Researcher: The target is MraZ, a transcriptional regulator from Bacteroidota. Its site is a mostly helical surface that mixes hydrophobic and polar side chains with several lysines.

The target sequence is: MANIYGEYKVSMDAKGRLLVPADFCKQLPETERTRFHVKITKVGSLTLYTETQWAQAEASLARLNPLKAKAMEFKRQFLDGYRTLEVDSANRILIPKNLQDAAGLNKDIVFWAMGDQVEIWDAARKEAYMQSLSEDIELTDDLFS

The starting minibinder is: HSPYENTVAVKVSDDDLILIFPKAINFPGSTMWYDDETDRFYFKMPTEEDYLEFRDYVEENFL

Backbone model:
């Protein structure tokens, strides 16, 4: 997978549509620019997977025996909130309402590419999250040495 | 020759598995399965280099 890095700011409209950042899209193979796979993260963002990444996930999930409760519990939890999002002719995706609510998305959105991972964040929620990390570092640093 | 060559076995919470699995899929050719006799999920990496990287990640963050 290409190593894509950066923060890309976009606006989401009242229906949940947003432009996919052009500078981000240009770094993907053409076959991976028309459809994205998304799900909720535990920190209140969305994770975005490419077609290639998702095909690997599907192959692994297909190996789980549906008669084993533990395997099915994992599969259900992993796929909770999962959606495929198609890129429309105006280069937009529509974020479903349940994902907007789960990630607290409100108008100002950040695509955050971190190499092999891409996340979609509400801008204010991302700022608050990053600030909480700085506070944790200060609390754990040198006060106990 | 071992079926568990380049393989990391985990017994962790479902919440942790949800974090581990996406990391594993970024190693092309990796596979996952669950074995109810051991109650563990197994992640087989395609190369020894990938195995060492994935193993270290899992051990440092989840074990």
């Amino acid at each position: 997978m290409a190593n894509i890095y950066g923060e890309y700011k976009v606006s989401m409209d009242a229906k949940g549509r947003l432009l996919v950042p052009a500078d981000f899209c240009k770094q993907l193979p053409e076959t991976e620019r028309t459809r994205f796979h998304v799900k909720i993260t535990k920190v209140g963002s969305l994770t975005l997977y490419t077609e290639t990444q998702w095909a690997q996930a599907e192959a692994s999930l297909a190996r789980l025996n549906p008669l084993k409760a533990k395997a099915m519990e994992f599969k259900r939890q992993f796929l909770d909130g999962y959606r495929t999002l198609e890129v429309d002719s105006a280069n937009r995706i529509l974020i479903p309402k349940n994902l907007q609510d789960a990630a607290g998305l409100n108008k100002d959105i950040v695509f955050w590419a971190m190499g092999d991972q891409v996340e979609i964040w509400d801008a204010a929620r991302k700022e608050a999250y990053m600030q909480s990390l700085s506070e944790d570092i200060e609390l754990t640093d040198d006060l106990f040495s | 020759h071992s079926p568990y060559e380049n393989t990391v076995a985990v017994k962790v919470s479902d919440d942790d598995l949800i974090l581990i699995f996406p990391k594993a899929i970024n190693f092309p050719g990796s596979t996952m399965w669950y074995d109810d006799e051991t109650d563990r999920f197994y992640f087989k990496m395609p190369t020894e280099e990938d195995y060492l990287e994935f193993r270290d990640y899992v051990e440092e963050n989840f074990l």

Modeller: All structures and binding outcomes here are computed predictions, not measurements. The 63-residue binder initially lays its first helix against target Phe74 and Phe78, while its strands reach target Lys68 and Lys70. Each mutant is compared with its parent, the best design so far.

Researcher: Is Asp14His/Leu17Asp predicted to bind more strongly or more weakly than the start?

Modeller: Far more weakly. Binder Asp14 originally hydrogen-bonds to target Gln77, and Leu17 rests on target Phe74. The mutant has no reliable placement, perhaps because a charge now faces that ring.

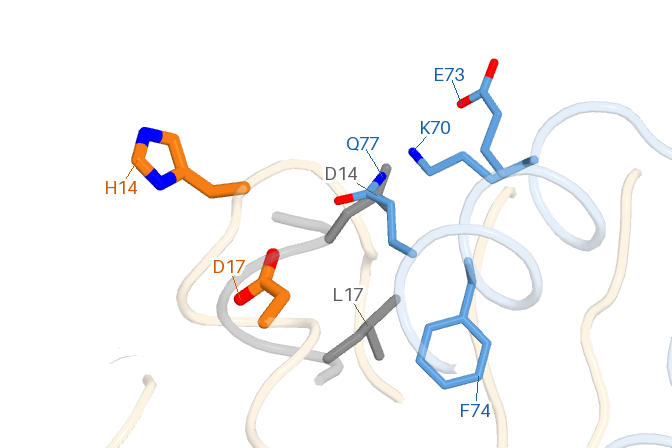
Asp14His/Leu17Asp is overlaid on the parent's pose, with old side chains gray, new ones orange, and target Lys70, Glu73, Phe74 and Gln77 blue. Each close-up shows one of several predicted models, with close polar atoms joined by dashes; the description keeps to bonds found in a majority of the models.

Researcher: Is Lys11Arg/Leu19Glu harmful or helpful to the modelled complex?

Modeller: Helpful, and it becomes the parent. Binder Leu19 only leans on target Lys42, whereas Glu19 forms a salt bridge with it. Position 11 makes no lasting contact, so charge pairing is the likelier cause. The binder also shifts, separating Asp14 from the like-charged target Glu73.

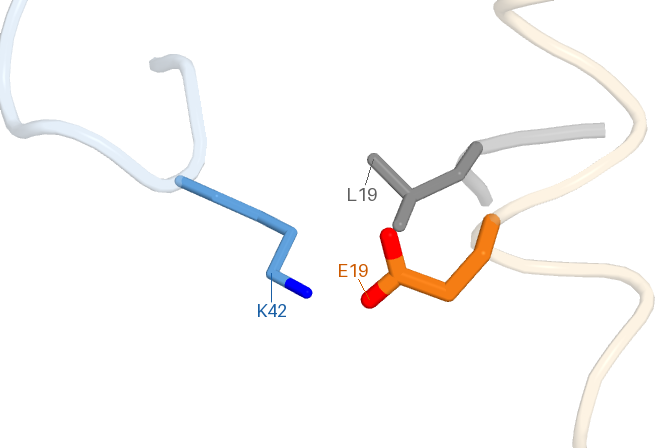
Leu19Glu is shown beside target Lys42.

Researcher: Is it correct to expect Leu17Val/Met32Tyr to outperform the parent?

Modeller: No, it underperforms badly. The parent's Leu17 touches target Phe74, and its Met32 lies along target Gln56, Ala57 and Ser60. Shortening one and enlarging the other may spoil the fit, but the mutant's position is uncertain.

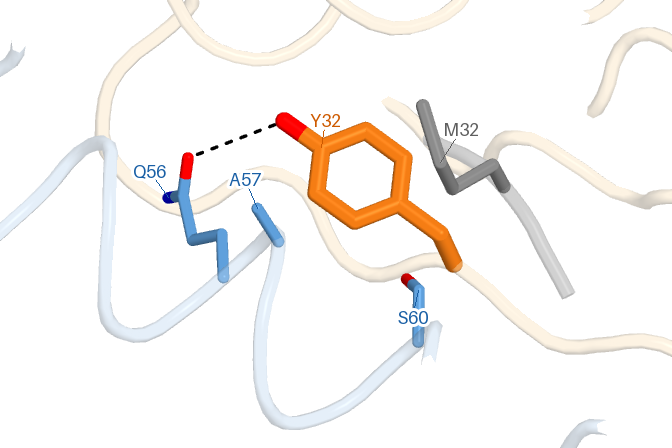
Met32Tyr is shown with target Gln56, Ala57 and Ser60.

Researcher: Is Asp14Phe/Ala24Phe a stronger or weaker binder?

Modeller: Stronger in the prediction, and both replacements carry forward. Neither helix position has a steady contact in the parent. As the pose shifts, Phe14 settles against target Lys70, Glu73, Phe74 and Gln77, while Phe24 grazes target Gln56 and Ser60. Burying more nonpolar surface probably helps.

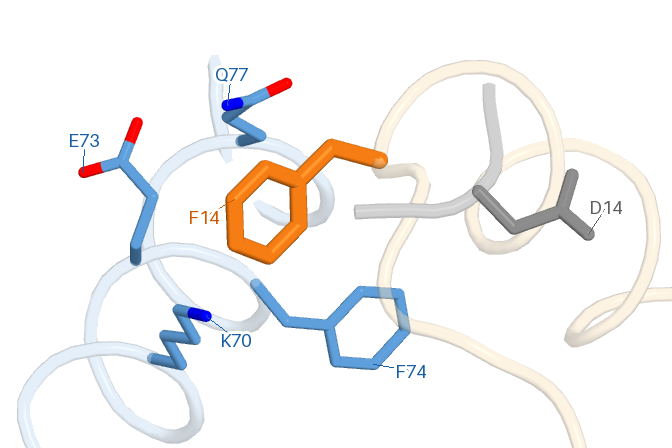
Asp14Phe appears among target Lys70, Glu73, Phe74 and Gln77, with the old binder overlaid on the new pose.

Researcher: Does Phe14Tyr/Asn26Asp harm or help the predicted complex?

Modeller: It harms it greatly, leaving no dependable pose. Tyrosine adds a hydroxyl to the binder's closely packed ring, and aspartate puts a charge where Asn26 hydrogen-bonds to target Gln53. Either could be responsible.

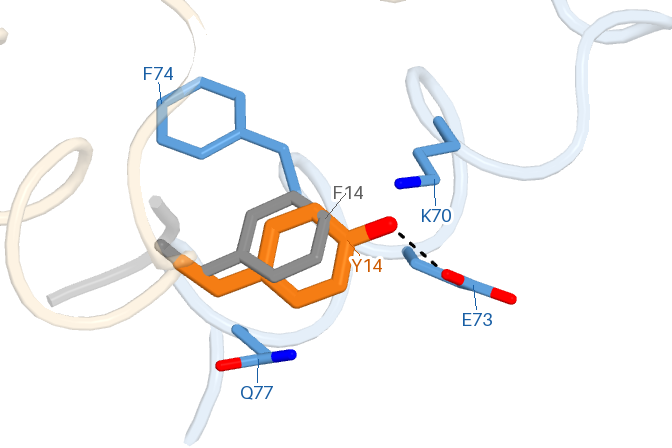
Phe14Tyr is shown with target Lys70, Glu73, Phe74 and Gln77.

Researcher: Does Asp36Met/Phe41Leu outperform the parent in predicted binding?

Modeller: No, it falls far short. Methionine cannot reproduce the salt bridge from the binder's loop residue Asp36 to target Lys68, and leucine removes the ring that meets target Phe74. No convincing pose emerges to show which matters more.

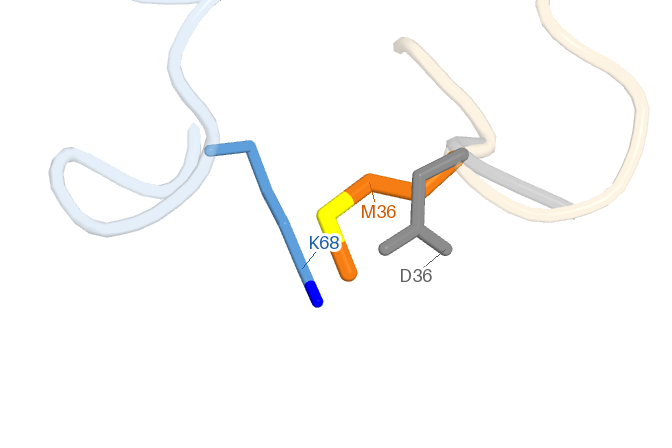
Asp36Met is overlaid on the parent's pose beside target Lys68.

Researcher: Is Phe24Leu/Asp36Glu expected to bind more tightly or more loosely?

Modeller: Much more loosely. Yet Leu24 still brushes target Gln56 and Ser60, and Glu36 keeps the salt bridge to target Lys68. Binder Ile25 loses some packing, but the contacts hardly explain so large a drop.

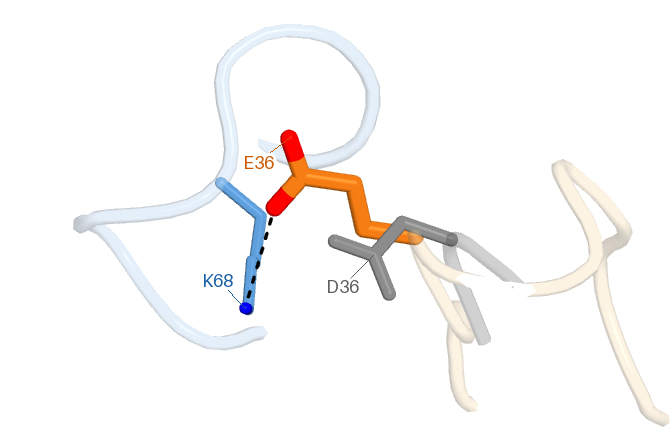
Asp36Glu is shown beside target Lys68.

Researcher: Is Glu19Trp/Asp39Met harmful or helpful?

Modeller: Very harmful, as modelled. The binder gives up salt bridges to target Lys42 and Lys70: Trp19 only skims the first, and Met39 makes no stable contact. These lysines seem to prefer acidic partners to hydrophobic bulk.

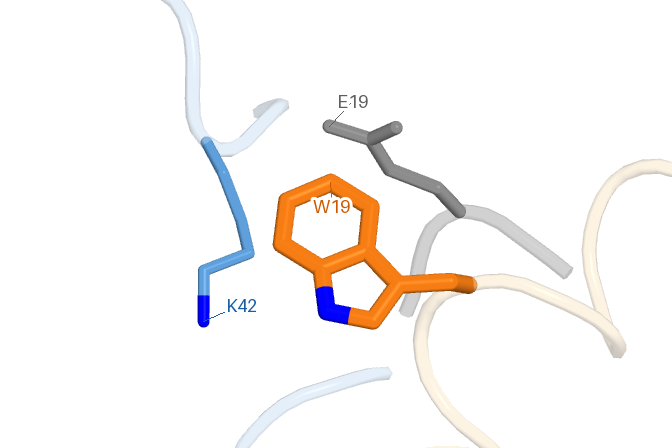
Glu19Trp is shown beside target Lys42.

Researcher: Is it fair to say Asp15Ser/Ile18Leu beats the parent?

Modeller: No, it is predicted to do worse. Binder Ser15 loses aspartate's salt bridge to target Lys42, while Leu18 keeps isoleucine's contacts with target Phe74, Gln77 and Phe78. The missing charge is a plausible cause, though leucine's shape may also count.

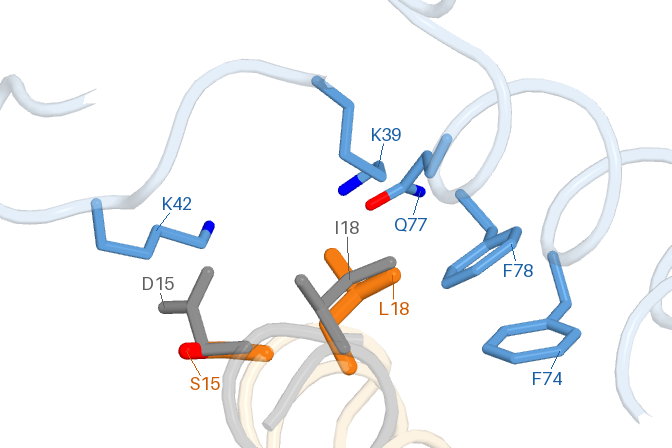
Asp15Ser/Ile18Leu is shown with target Lys42, Phe74, Gln77 and Phe78.

Researcher: Is Pro22Lys/Ile25Tyr a stronger or weaker binder in the model?

Modeller: Far weaker, with no trustworthy pose. Both parent residues sit against target Tyr49, and Ile25 also meets target Gln53, Gln56 and Ala57. The larger side chains may not fit there.

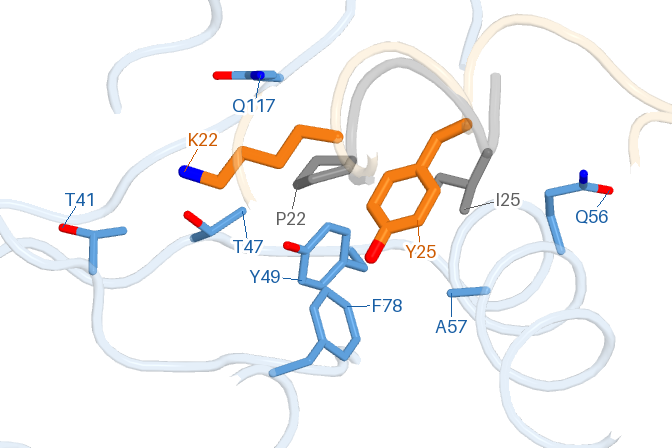
Pro22Lys/Ile25Tyr is shown with target Tyr49, Gln56, Ala57 and their neighbours.

Researcher: Does Asp15Gln/Phe41Trp hurt or help?

Modeller: It hurts predicted binding severely. Trp41 extends phenylalanine's contact with target Phe74 to target Leu64, Lys70 and Ala71, but Gln15 forfeits the salt bridge to target Lys42, and binder Ile18 and Tyr34 lose some packing. Touching more residues at one position need not improve the whole.

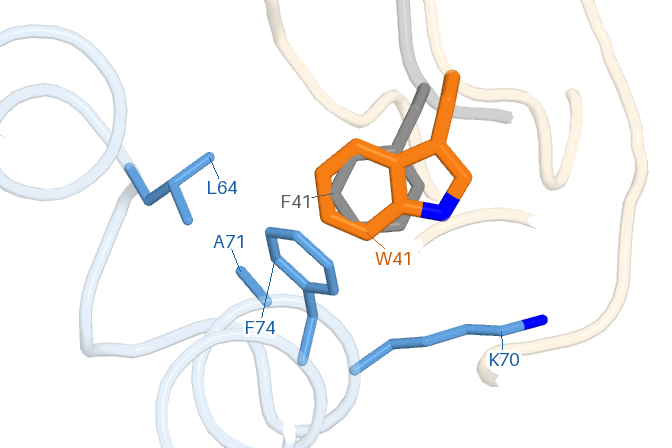
Phe41Trp is shown with target Leu64, Lys70, Ala71 and Phe74.

Researcher: Is Ile25Val/Tyr34Leu predicted to outperform the parent?

Modeller: No, it does far worse and cannot be placed reliably. Valine trims the binder side chain lying on target Tyr49 and Ala57, while leucine removes the ring spanning target Lys68, Lys70 and Ala71. Both may leave gaps.

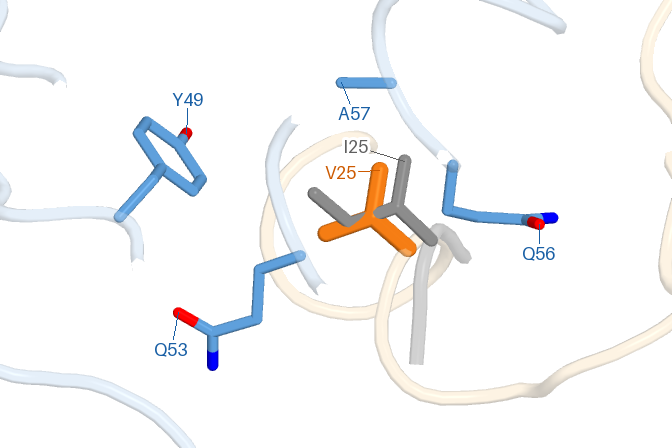
Ile25Val is shown with target Tyr49, Gln53, Gln56 and Ala57.

Researcher: Is predicted binding stronger or weaker with Pro22Asp/Leu52Glu?

Modeller: Stronger, making this the new parent. Asp22 keeps proline's contact with target Tyr49 and adds a hydrogen bond, a natural pairing of carboxylate and hydroxyl. Removing proline may also relax the helix. Position 52, on the binder's second helix, stays off the target, though it could contribute indirectly.

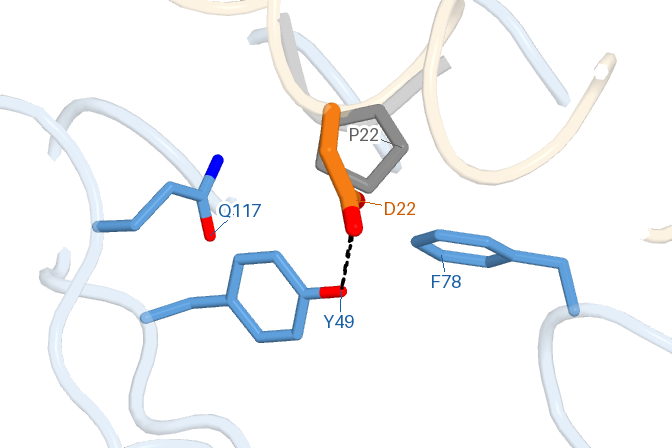
Pro22Asp is shown with target Tyr49, Phe78 and Gln117.

Researcher: Is His1Met/Phe14Leu harmful or helpful to the modelled complex?

Modeller: Neither; it is roughly neutral, so the parent stays. Position 1 has no steady contact either way. Leu14 misses target Lys70 but still covers target Glu73, Phe74 and Gln77, suggesting that an aromatic ring is optional here.

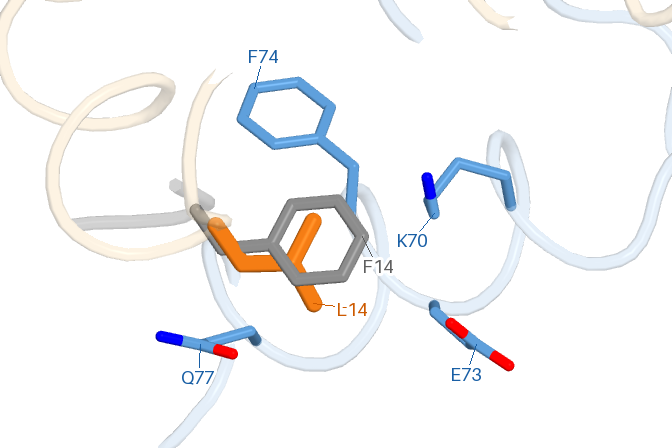
Phe14Leu is shown with target Lys70, Glu73, Phe74 and Gln77.

Researcher: Is it correct to expect Leu17Tyr/Asp39Tyr to bind better than the parent?

Modeller: No, far worse. Tyr17 touches target Phe74 as leucine does, but Tyr39 loses the salt bridge to target Lys70, and binder Tyr34 slips off target Lys68 and Ala71. The strands appear to lose their grip.

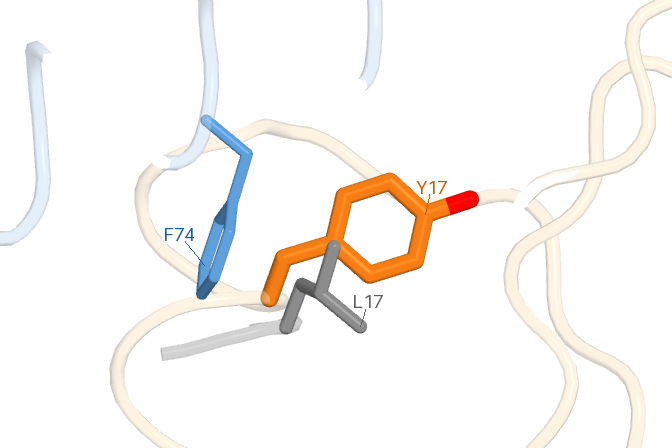
Leu17Tyr is shown beside target Phe74.

Researcher: Does Leu17Ile/Phe21Val strengthen or weaken predicted binding?

Modeller: It weakens it sharply. Ile17 still meets target Phe74. Binder Phe21, however, spans target Ala57, Ser60, Leu61, Phe74 and Phe78, and valine reaches only the last, probably leaving this hydrophobic patch underfilled.

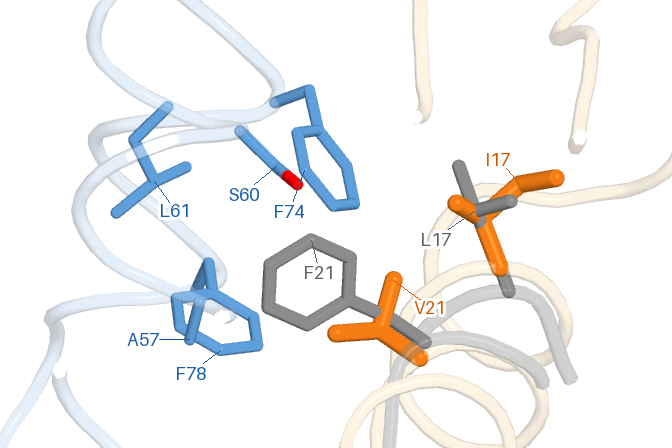
Leu17Ile/Phe21Val is shown with target Ala57, Ser60, Leu61, Phe74 and Phe78.

Researcher: Is Phe21Met/Asp39Trp harmful or helpful?

Modeller: Very harmful to the computed complex. Met21 keeps the ring's partners except target Ser60, while Trp39 abandons the salt bridge to target Lys70. Every mutant lacking Asp39 fares poorly, which suggests the acid matters, although each carries another replacement.

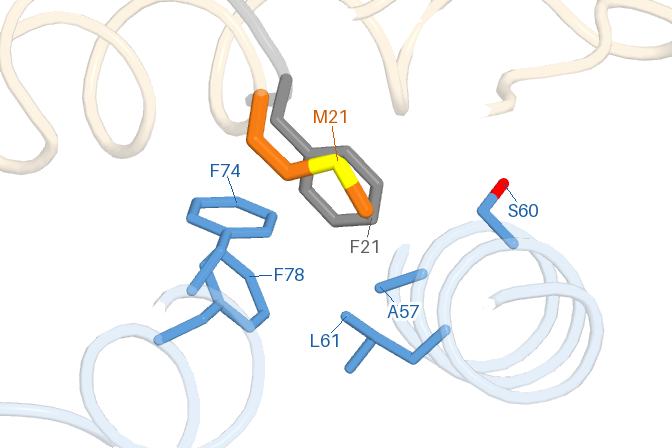
Phe21Met is shown with target Ala57, Ser60, Leu61, Phe74 and Phe78.

Researcher: Does Tyr34His/Asp39Tyr outperform the parent in the predictions?

Modeller: No, it trails by a wide margin. Binder Tyr34 lies across target Lys68, Lys70 and Ala71, whereas the smaller histidine makes only glancing contacts. Position 39 again loses its salt bridge, so both replacements may contribute.

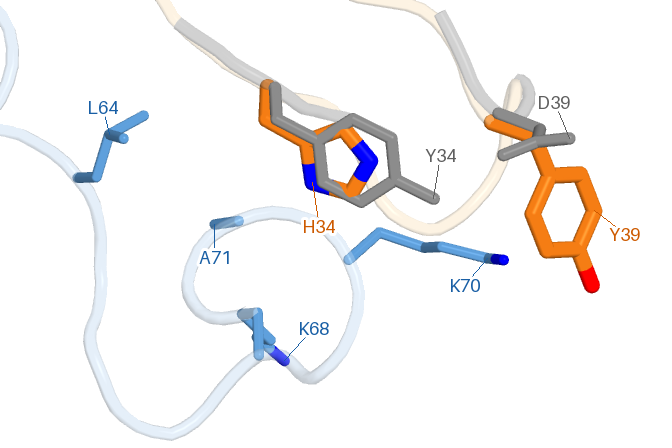
Tyr34His/Asp39Tyr is shown with target Leu64, Lys68, Lys70 and Ala71.

Researcher: Is Ile18Leu/Asp22Ala a stronger or weaker binder?

Modeller: Weaker, as predicted. Leu18 retains isoleucine's partners, but Ala22 loses both the packing and the hydrogen bond with target Tyr49. That fits a useful role for Asp22, although both mutants containing Leu18 do worse, so leucine may share the blame.

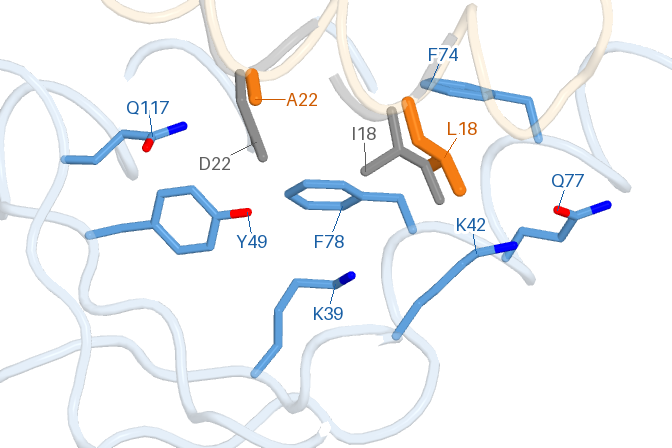
Ile18Leu/Asp22Ala is shown with target Tyr49, Phe74, Gln77 and Phe78.

Researcher: Which design comes out best overall?

Modeller: The one carrying Lys11Arg/Asp14Phe/Leu19Glu/Pro22Asp/Ala24Phe/Leu52Glu. It is predicted to bind far better than the start, with a confidently modelled interface.

Its sequence is: HSPYENTVAVRVSFDDLIEIFDKFINFPGSTMWYDDETDRFYFKMPTEEDYEEFRDYVEENFL

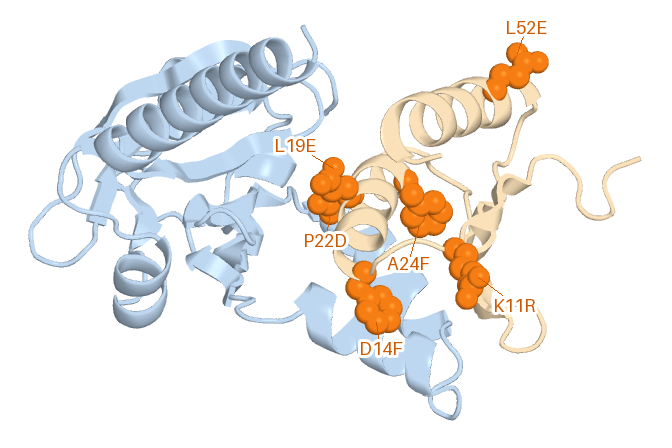
The final complex shows the target in pale blue and the binder in pale orange, with side chains that differ from the start as orange spheres.

Researcher: What does this target want from a binder?

Modeller: The predictions favor a hydrophobic helix face over target Phe74 and Phe78: phenylalanine or leucine at binder position 14, along with Leu17, Ile18 and the large ring of Phe21. Further along, they favor Ile25 for packing, Asp22 for a hydrogen bond to target Tyr49, and Asn26 for one to target Gln53. On the binder's strands, Met32 and the rings of Tyr34 and Phe41 extend the packed surface.

Around it, they favor acids facing lysines: Asp36 for target Lys68, Asp39 for target Lys70, and Asp15 and Glu19 toward target Lys42, although neither of those last two keeps its salt bridge in the final model.

They disfavor removing those acids, shrinking binder positions 21, 25 or 34, putting a charge at 17, or adding bulk at 25, 32 or 41. Because the replacements come in pairs, each preference at a single position remains an inference.